The starting design is a 79-residue minibinder of three helices, which lays its first two helices across its target, a TlpA family protein disulfide reductase from Gammaproteobacteria. All structures and binding outcomes described here are computed predictions rather than measurements.

Target sequence: MRKPLKPMLRPAALLFGLTLILAPTLTQAKPPLAVGDPAPDFSVQTLDGKTLQLSELIGKKPVYLKFWATWCSYCKAEMPYLQSVYEQPGEPVQVLSVNVGINDSVANIHQLFKTGGYSMPTTFDQNGALTAAYGVVGTPTHILIDRDGRVAYRTFLLTDQLENIVADWSQQEDKQ

Starting design: DKKILKKILFLLLNIMHPLQEILFEMMMKATDEEDKKQIQQIMSPLWKTRRAIQTVIDDLDNDDDDDDDEIIIFFFFFL

On binder helix 1, Phe24 nestles among target Tyr74, Thr139, Pro140, Phe156 and Leu157, with binder Met27 and Met28 alongside. His17 of the same helix rests on target Trp71, while binder Asn14, Gln20 and Glu25 form hydrogen bonds to the target's Asn103, Val137 backbone and Tyr74, respectively. Helix 2 sets Trp47 between the target loops bearing Ile102 and Val137, and its Arg51 and Gln54 bond to the target backbone around Ile102.

## Step 1: Leu79Ile

Leu79Ile, at the binder's C-terminus, leaves predicted binding essentially unchanged. Leucine has no lasting contact with the target, and its isomer only grazes target Ile21 and Pro24, apparently too lightly to matter. The starting design remains the current lead.

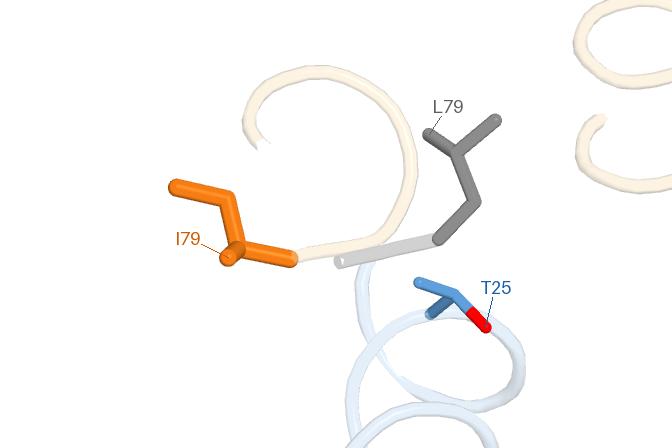
Leu79Ile near target Thr25, with the old binder overlaid on the new pose; the old side chain is gray, the new one orange and the target's residues blue. Only one of the repeated predictions is pictured each time, with dashes for its possible hydrogen bonds; the text follows the consensus of the predictions, so the two can differ.

## Step 2: Met16Val and Phe76Leu

With Met16Val in helix 1 and Phe76Leu in helix 3, the design is expected to bind about as well as before. Both side chains shrink but stay hydrophobic, and neither position engages the target steadily in either form. The pair is not kept.

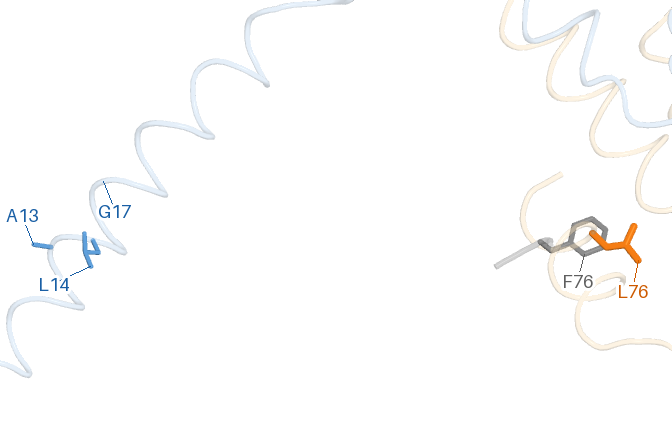
Phe76Leu with target Ala13, Leu14 and Gly17.

## Step 3: Leu13Tyr

Leu13Tyr reduces predicted binding and is set aside. The helix 1 leucine only brushes target Ile102 and Asn103, yet the tyrosine variant cannot be placed reliably on the target. One possible reading is that there is too little room beside this loop for a rigid ring with a polar tip.

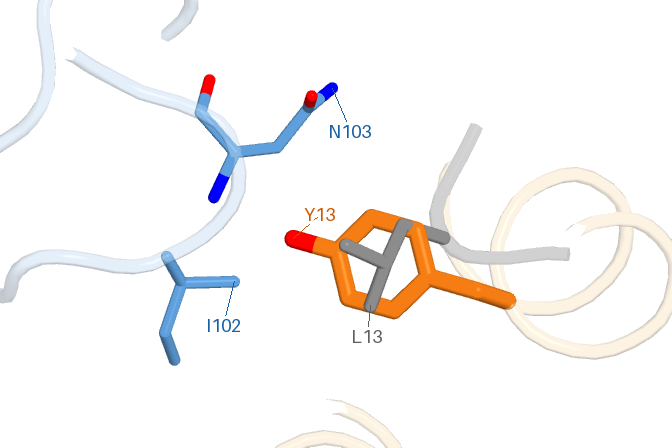
Leu13Tyr beside target Ile102 and Asn103.

## Step 4: Asn14Gln and Gln20Ile

The variant carrying Asn14Gln and Gln20Ile is expected to be a weaker binder. In the current lead, these helix 1 residues bond to target Asn103 and the backbone of target Val137. Glutamine pushes the first amide one carbon farther out, and isoleucine removes the second altogether. Either could cost a hydrogen bond, but the variant's pose is uncertain and the effects cannot be separated. Both mutations are dropped.

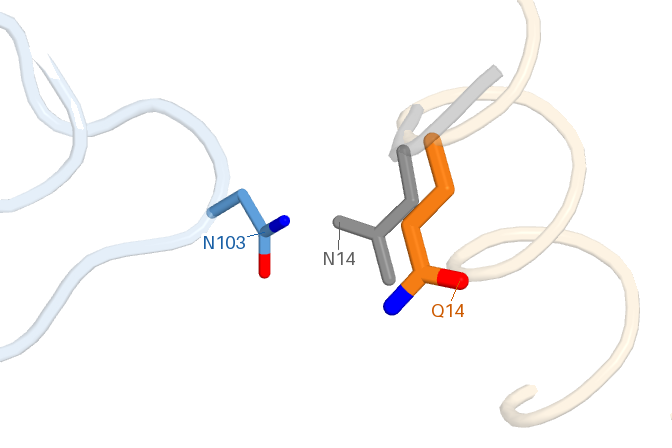
Asn14Gln and target Asn103, with the variant overlaid on the earlier pose.

## Step 5: Arg50Tyr, Arg51Leu and Asp69Glu

Together, Arg50Tyr, Arg51Leu and Asp69Glu lower predicted binding, so the current lead stands. On binder helix 2, Arg50 skims target Trp71 and Ile102, whereas its neighbor Arg51 bonds to the backbone of target Val100 and Gly101 and lies against target Ile102 and Gly128. Binder Asp69 has no regular partner on the target. A leucine side chain cannot donate hydrogen bonds, making Arg51Leu a plausible cause, though the mutations come together and yield no dependable pose.

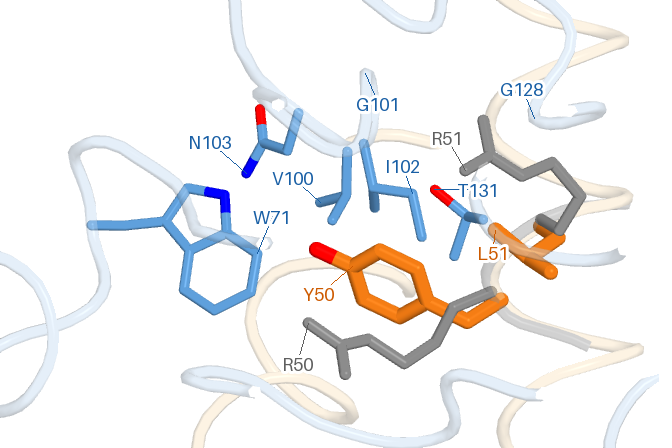
Arg51Leu and Arg50Tyr overlaid on the earlier pose, near target Trp71, Val100, Gly101, Ile102 and Gly128.

## Step 6: Phe10Ile and Asp58Asn

Phe10Ile with Asp58Asn improves predicted binding, and this variant becomes the current lead. On helix 2, Asp58 hardly reaches target Gln126, but the asparagine forms a hydrogen bond to that residue's backbone. An amide can donate to a backbone carbonyl where a carboxylate cannot, which may explain the gain. However, binder position 10 also loosens its contact with target Asn103 and the pose shifts, so neither mutation earns sole credit.

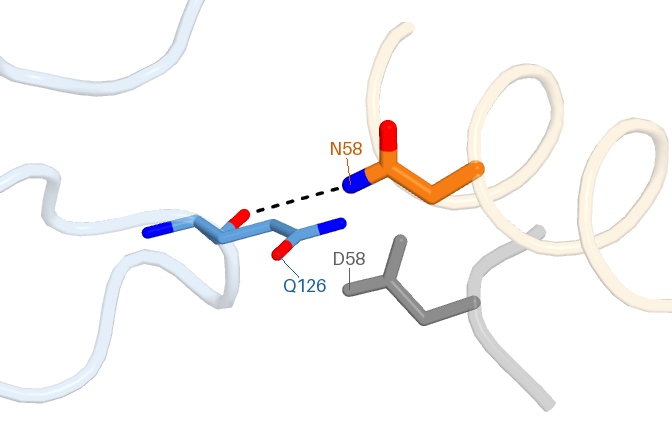
Asp58Asn next to target Gln126.

## Step 7: Met43Gln, Arg51Phe and Phe78Leu

Met43Gln, Arg51Phe and Phe78Leu are expected to give a far weaker binder, and none is retained. Binder Met43 has only a glancing contact with target Val137, and binder Phe78 has no steady one. Arg51 has more to lose, since phenylalanine cannot reproduce its hydrogen bond to the backbone of target Val100. This echoes step 5, but remains an inference because the variant has no clear placement.

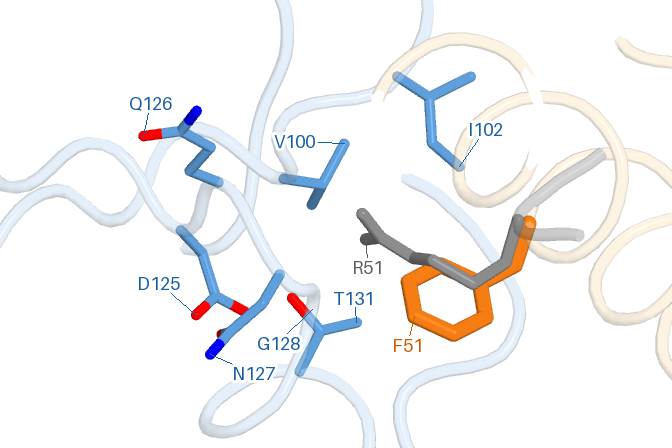
Arg51Phe among target residues including Val100, Ile102, Gly128 and Thr131.

## Step 8: Glu25Asp, Gln54Lys and Phe78Val

When Glu25Asp, Gln54Lys and Phe78Val are combined, predicted binding is greatly reduced. Two interface residues change at once: binder Glu25 bonds to target Tyr74, and binder Gln54 lies on target Ile102 while bonding to the backbone of target Asn103. Binder Phe78 has no persistent contact. With no trustworthy pose, this step alone cannot locate the damage, and the variant is discarded.

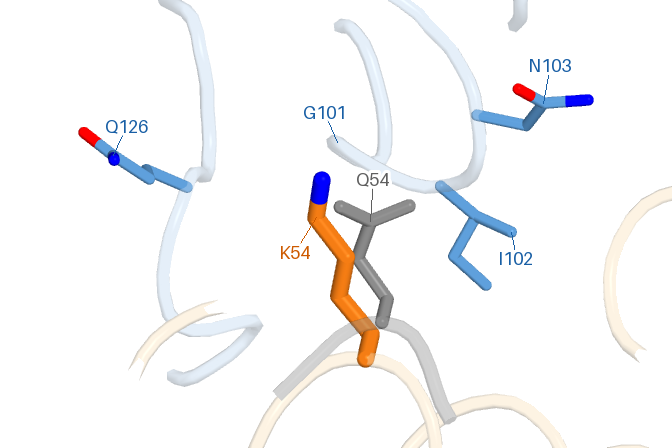
Gln54Lys overlaid on the earlier pose, with target Gly101, Ile102, Asn103 and Gln126.

## Step 9: Gln54Lys

Gln54Lys alone is also expected to make a much weaker binder, again without a well-defined pose, and is not kept. This mutation is thus enough to account for a loss like that in step 8. Glutamine offers the target backbone at Asn103 a neutral amide that can both donate and accept hydrogen bonds. Lysine is longer, charged and only a donor, so it probably fits that loop poorly.

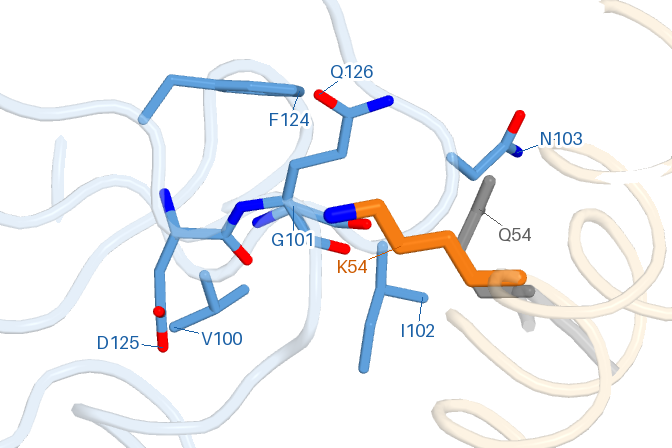
Gln54Lys as a single mutation overlaid on the earlier pose, with target Val100 to Asn103 and Phe124 to Gln126.

## Step 10: Arg50Met

Arg50Met greatly improves predicted binding and joins the current lead. Where the arginine leans on target Ile102, methionine lies against both Ile102 and Trp71 of the target. A flexible, uncharged side chain seems better matched to these hydrophobic groups than a guanidinium.

The pose also shifts. Binder Glu21 now meets target Trp71 and bonds to the backbone of target Ser73, while binder Gln40 leaves target Phe156. Part of the benefit of this helix 2 mutation may therefore arise on helix 1.

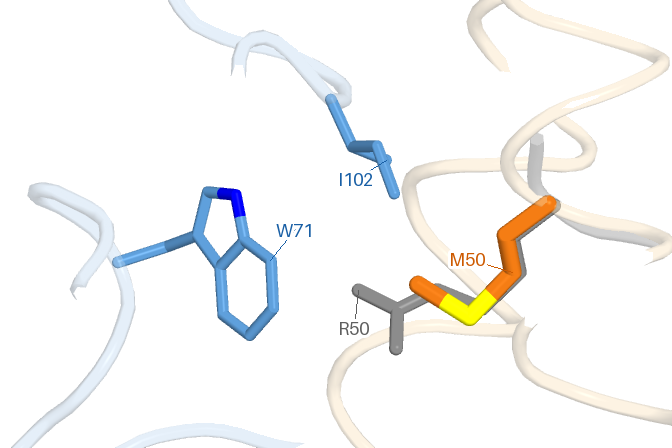
Arg50Met with target Trp71 and Ile102, the old binder overlaid on the new pose.

## Step 11: Glu25Gln, Ile72Tyr and Phe78Met

After Glu25Gln, Ile72Tyr and Phe78Met, predicted binding is much the same. Binder Gln25 rests on target Tyr74, which the glutamate by now only grazes. On helix 3, position 72 stays out of steady contact and Met78 just brushes target Leu18. These added contacts bring no evident advantage, and the mutations are left behind.

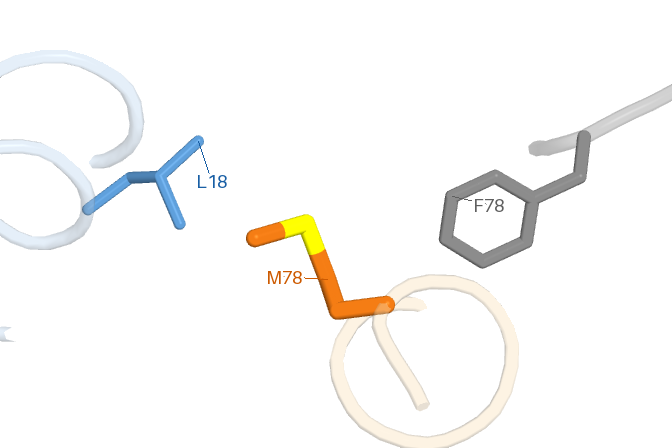
Phe78Met near target Leu18, the old binder overlaid on the new pose.

## Step 12: Arg51Asn and Phe78Leu

The Arg51Asn and Phe78Leu variant is expected to be a weaker binder and is passed over. In a shifted pose, binder Asn51 still touches target Ile102 but loses the bond to the target's Val100 backbone and the contact with its Gly128. Asparagine is polar but appears too short to stand in for arginine. Binder position 78 remains unengaged, and a new hydrogen bond from binder His17 to target Trp71 does not make up the difference.

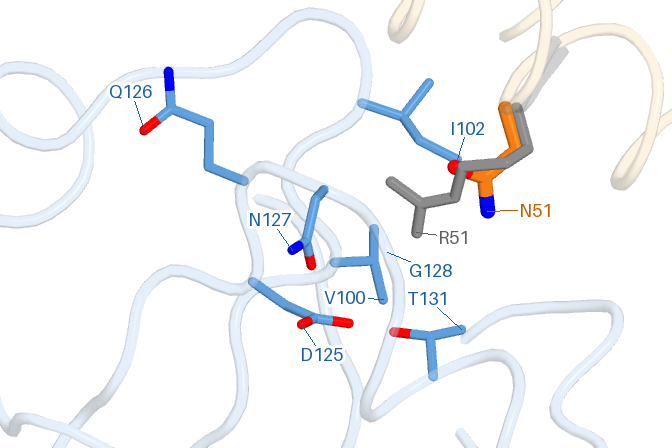
Arg51Asn with target residues including Val100, Ile102 and Gly128.

## Step 13: Gln54Tyr and Leu79Glu

Gln54Tyr with Leu79Glu sharply reduces predicted binding, leaving the current lead in place. No reliable pose emerges. Binder Leu79 has no stable contact to lose, while binder Gln54 fits against target Gly101 and Ile102 and bonds to the target backbone at Asn103. Given step 9, exchanging that amide for a bulky ring is the likelier cause.

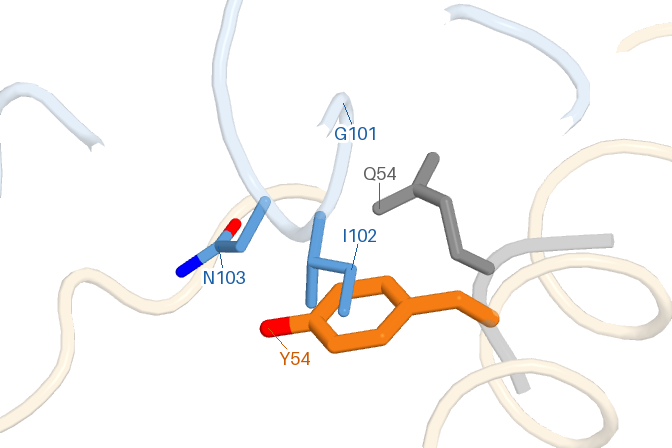
Gln54Tyr beside target Gly101, Ile102 and Asn103.

## Step 14: Glu21Asp

Glu21Asp is expected to weaken binding and is not adopted. The helix 1 glutamate lies along target Trp71 and bonds to the backbone of target Ser73, whereas aspartate only skirts these residues and Cys72 between them. Binder Gln20 also loses its bond to target Val137, and binder Arg51 its contact with target Gly128. Since the charge is the same, reach is probably what matters.

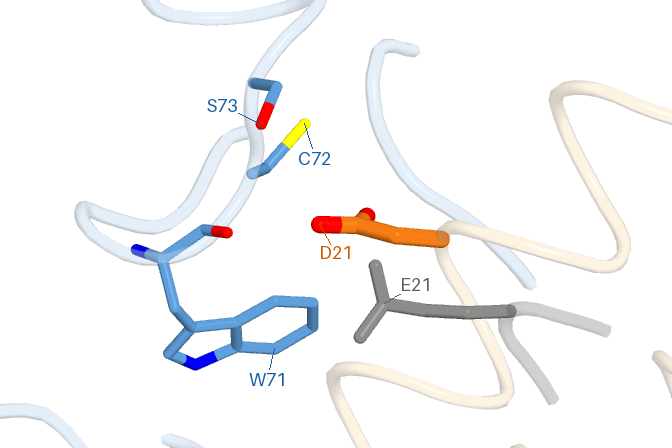
Glu21Asp with target Trp71, Cys72 and Ser73.

## Step 15: Leu79Val

Leu79Val makes no appreciable difference to predicted binding. Neither side chain holds a contact with the target, much as in step 1. The pose shifts and binder Glu21 gains a hydrogen bond to target Ser73, but without a net benefit, so leucine stays.

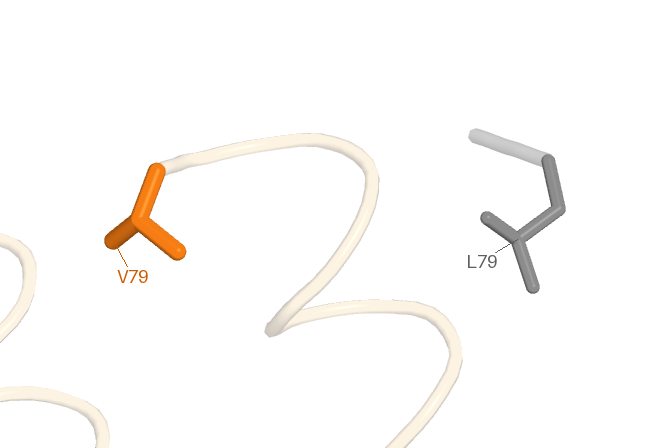
Leu79Val, the old binder overlaid on the new pose, with no target residue near enough to draw.

## Step 16: Glu25Asp, Lys37Glu and Ser44Thr

With Glu25Asp, Lys37Glu and Ser44Thr, the design is expected to be a stronger binder, and all three enter the current lead. Binder Asp25 lies against target Tyr74 and forms a hydrogen bond to it, replacing the glutamate's faint contact. The pose shifts, and binder Phe24 regains contact with target Thr139. On helix 2, position 37 stays unengaged and position 44 still only grazes target Val137.

The contacts suggest that the shorter acid suits Tyr74 in this pose, although no variant isolates it. Its presence in step 8, alongside Gln54Lys, shows why a poor combination should not condemn every member.

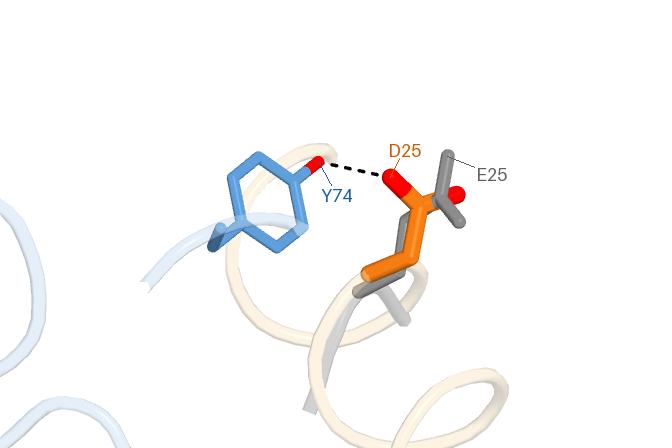
Glu25Asp beside target Tyr74.

## Step 17: His17Ser

His17Ser leaves predicted binding about level. Like histidine, serine at this helix 1 position touches target Trp71 and bonds to target Asn103, which also gains a bond to the backbone of binder Leu13. The ring thus appears dispensable, but the mutation is not carried forward.

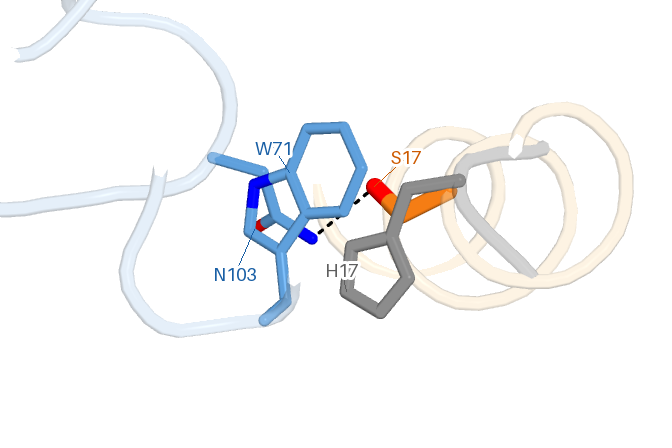
His17Ser with target Trp71 and Asn103.

## The final design and its interface

The best design overall is the lead from step 16, which carries Phe10Ile, Glu25Asp, Lys37Glu, Ser44Thr, Arg50Met and Asp58Asn. It is expected to be a far stronger binder than the starting design, and its interface is modelled with confidence.

Final design: DKKILKKILILLLNIMHPLQEILFDMMMKATDEEDKEQIQQIMTPLWKTMRAIQTVINDLDNDDDDDDDEIIIFFFFFL

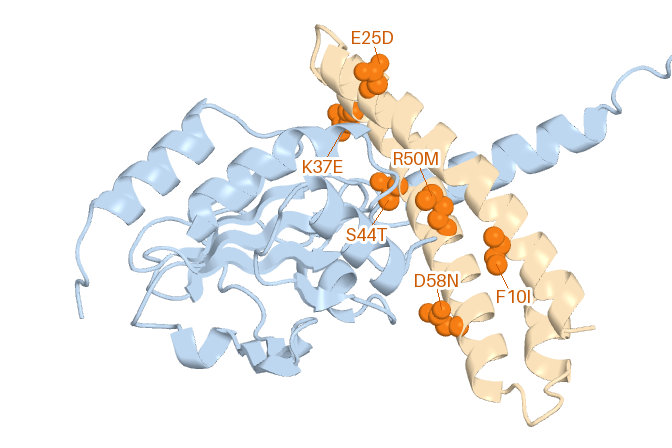
The final complex, with the target pale blue, the binder pale orange and side chains that differ from the start as orange spheres.

The predictions favor two helices that combine hydrophobic anchors with hydrogen bonds to the target's loop backbones. Binder Phe24, Met27 and Met28 cover the patch around target Phe156 and Leu157, and binder Trp47 sits between target Ile102 and Val137, though no step tests these anchors. The clearest single gain comes from a flexible hydrophobic residue, binder Met50, against target Trp71 and Ile102.

Around them, the favored polar residues of the binder are a long donor, Arg51, for target Val100; neutral amides, Gln54 and Asn58, for target Asn103 and Gln126; a long acid, Glu21, for target Ser73; and probably a short one, Asp25, for target Tyr74. Binder Asn14 and Gln20 are best kept, while position 17 accepts histidine or serine. The predictions argue against replacing binder Arg51 or Gln54, shortening Glu21 or putting tyrosine at position 13, and they show no gain from the mutations tried in helix 3 or at the C-terminus.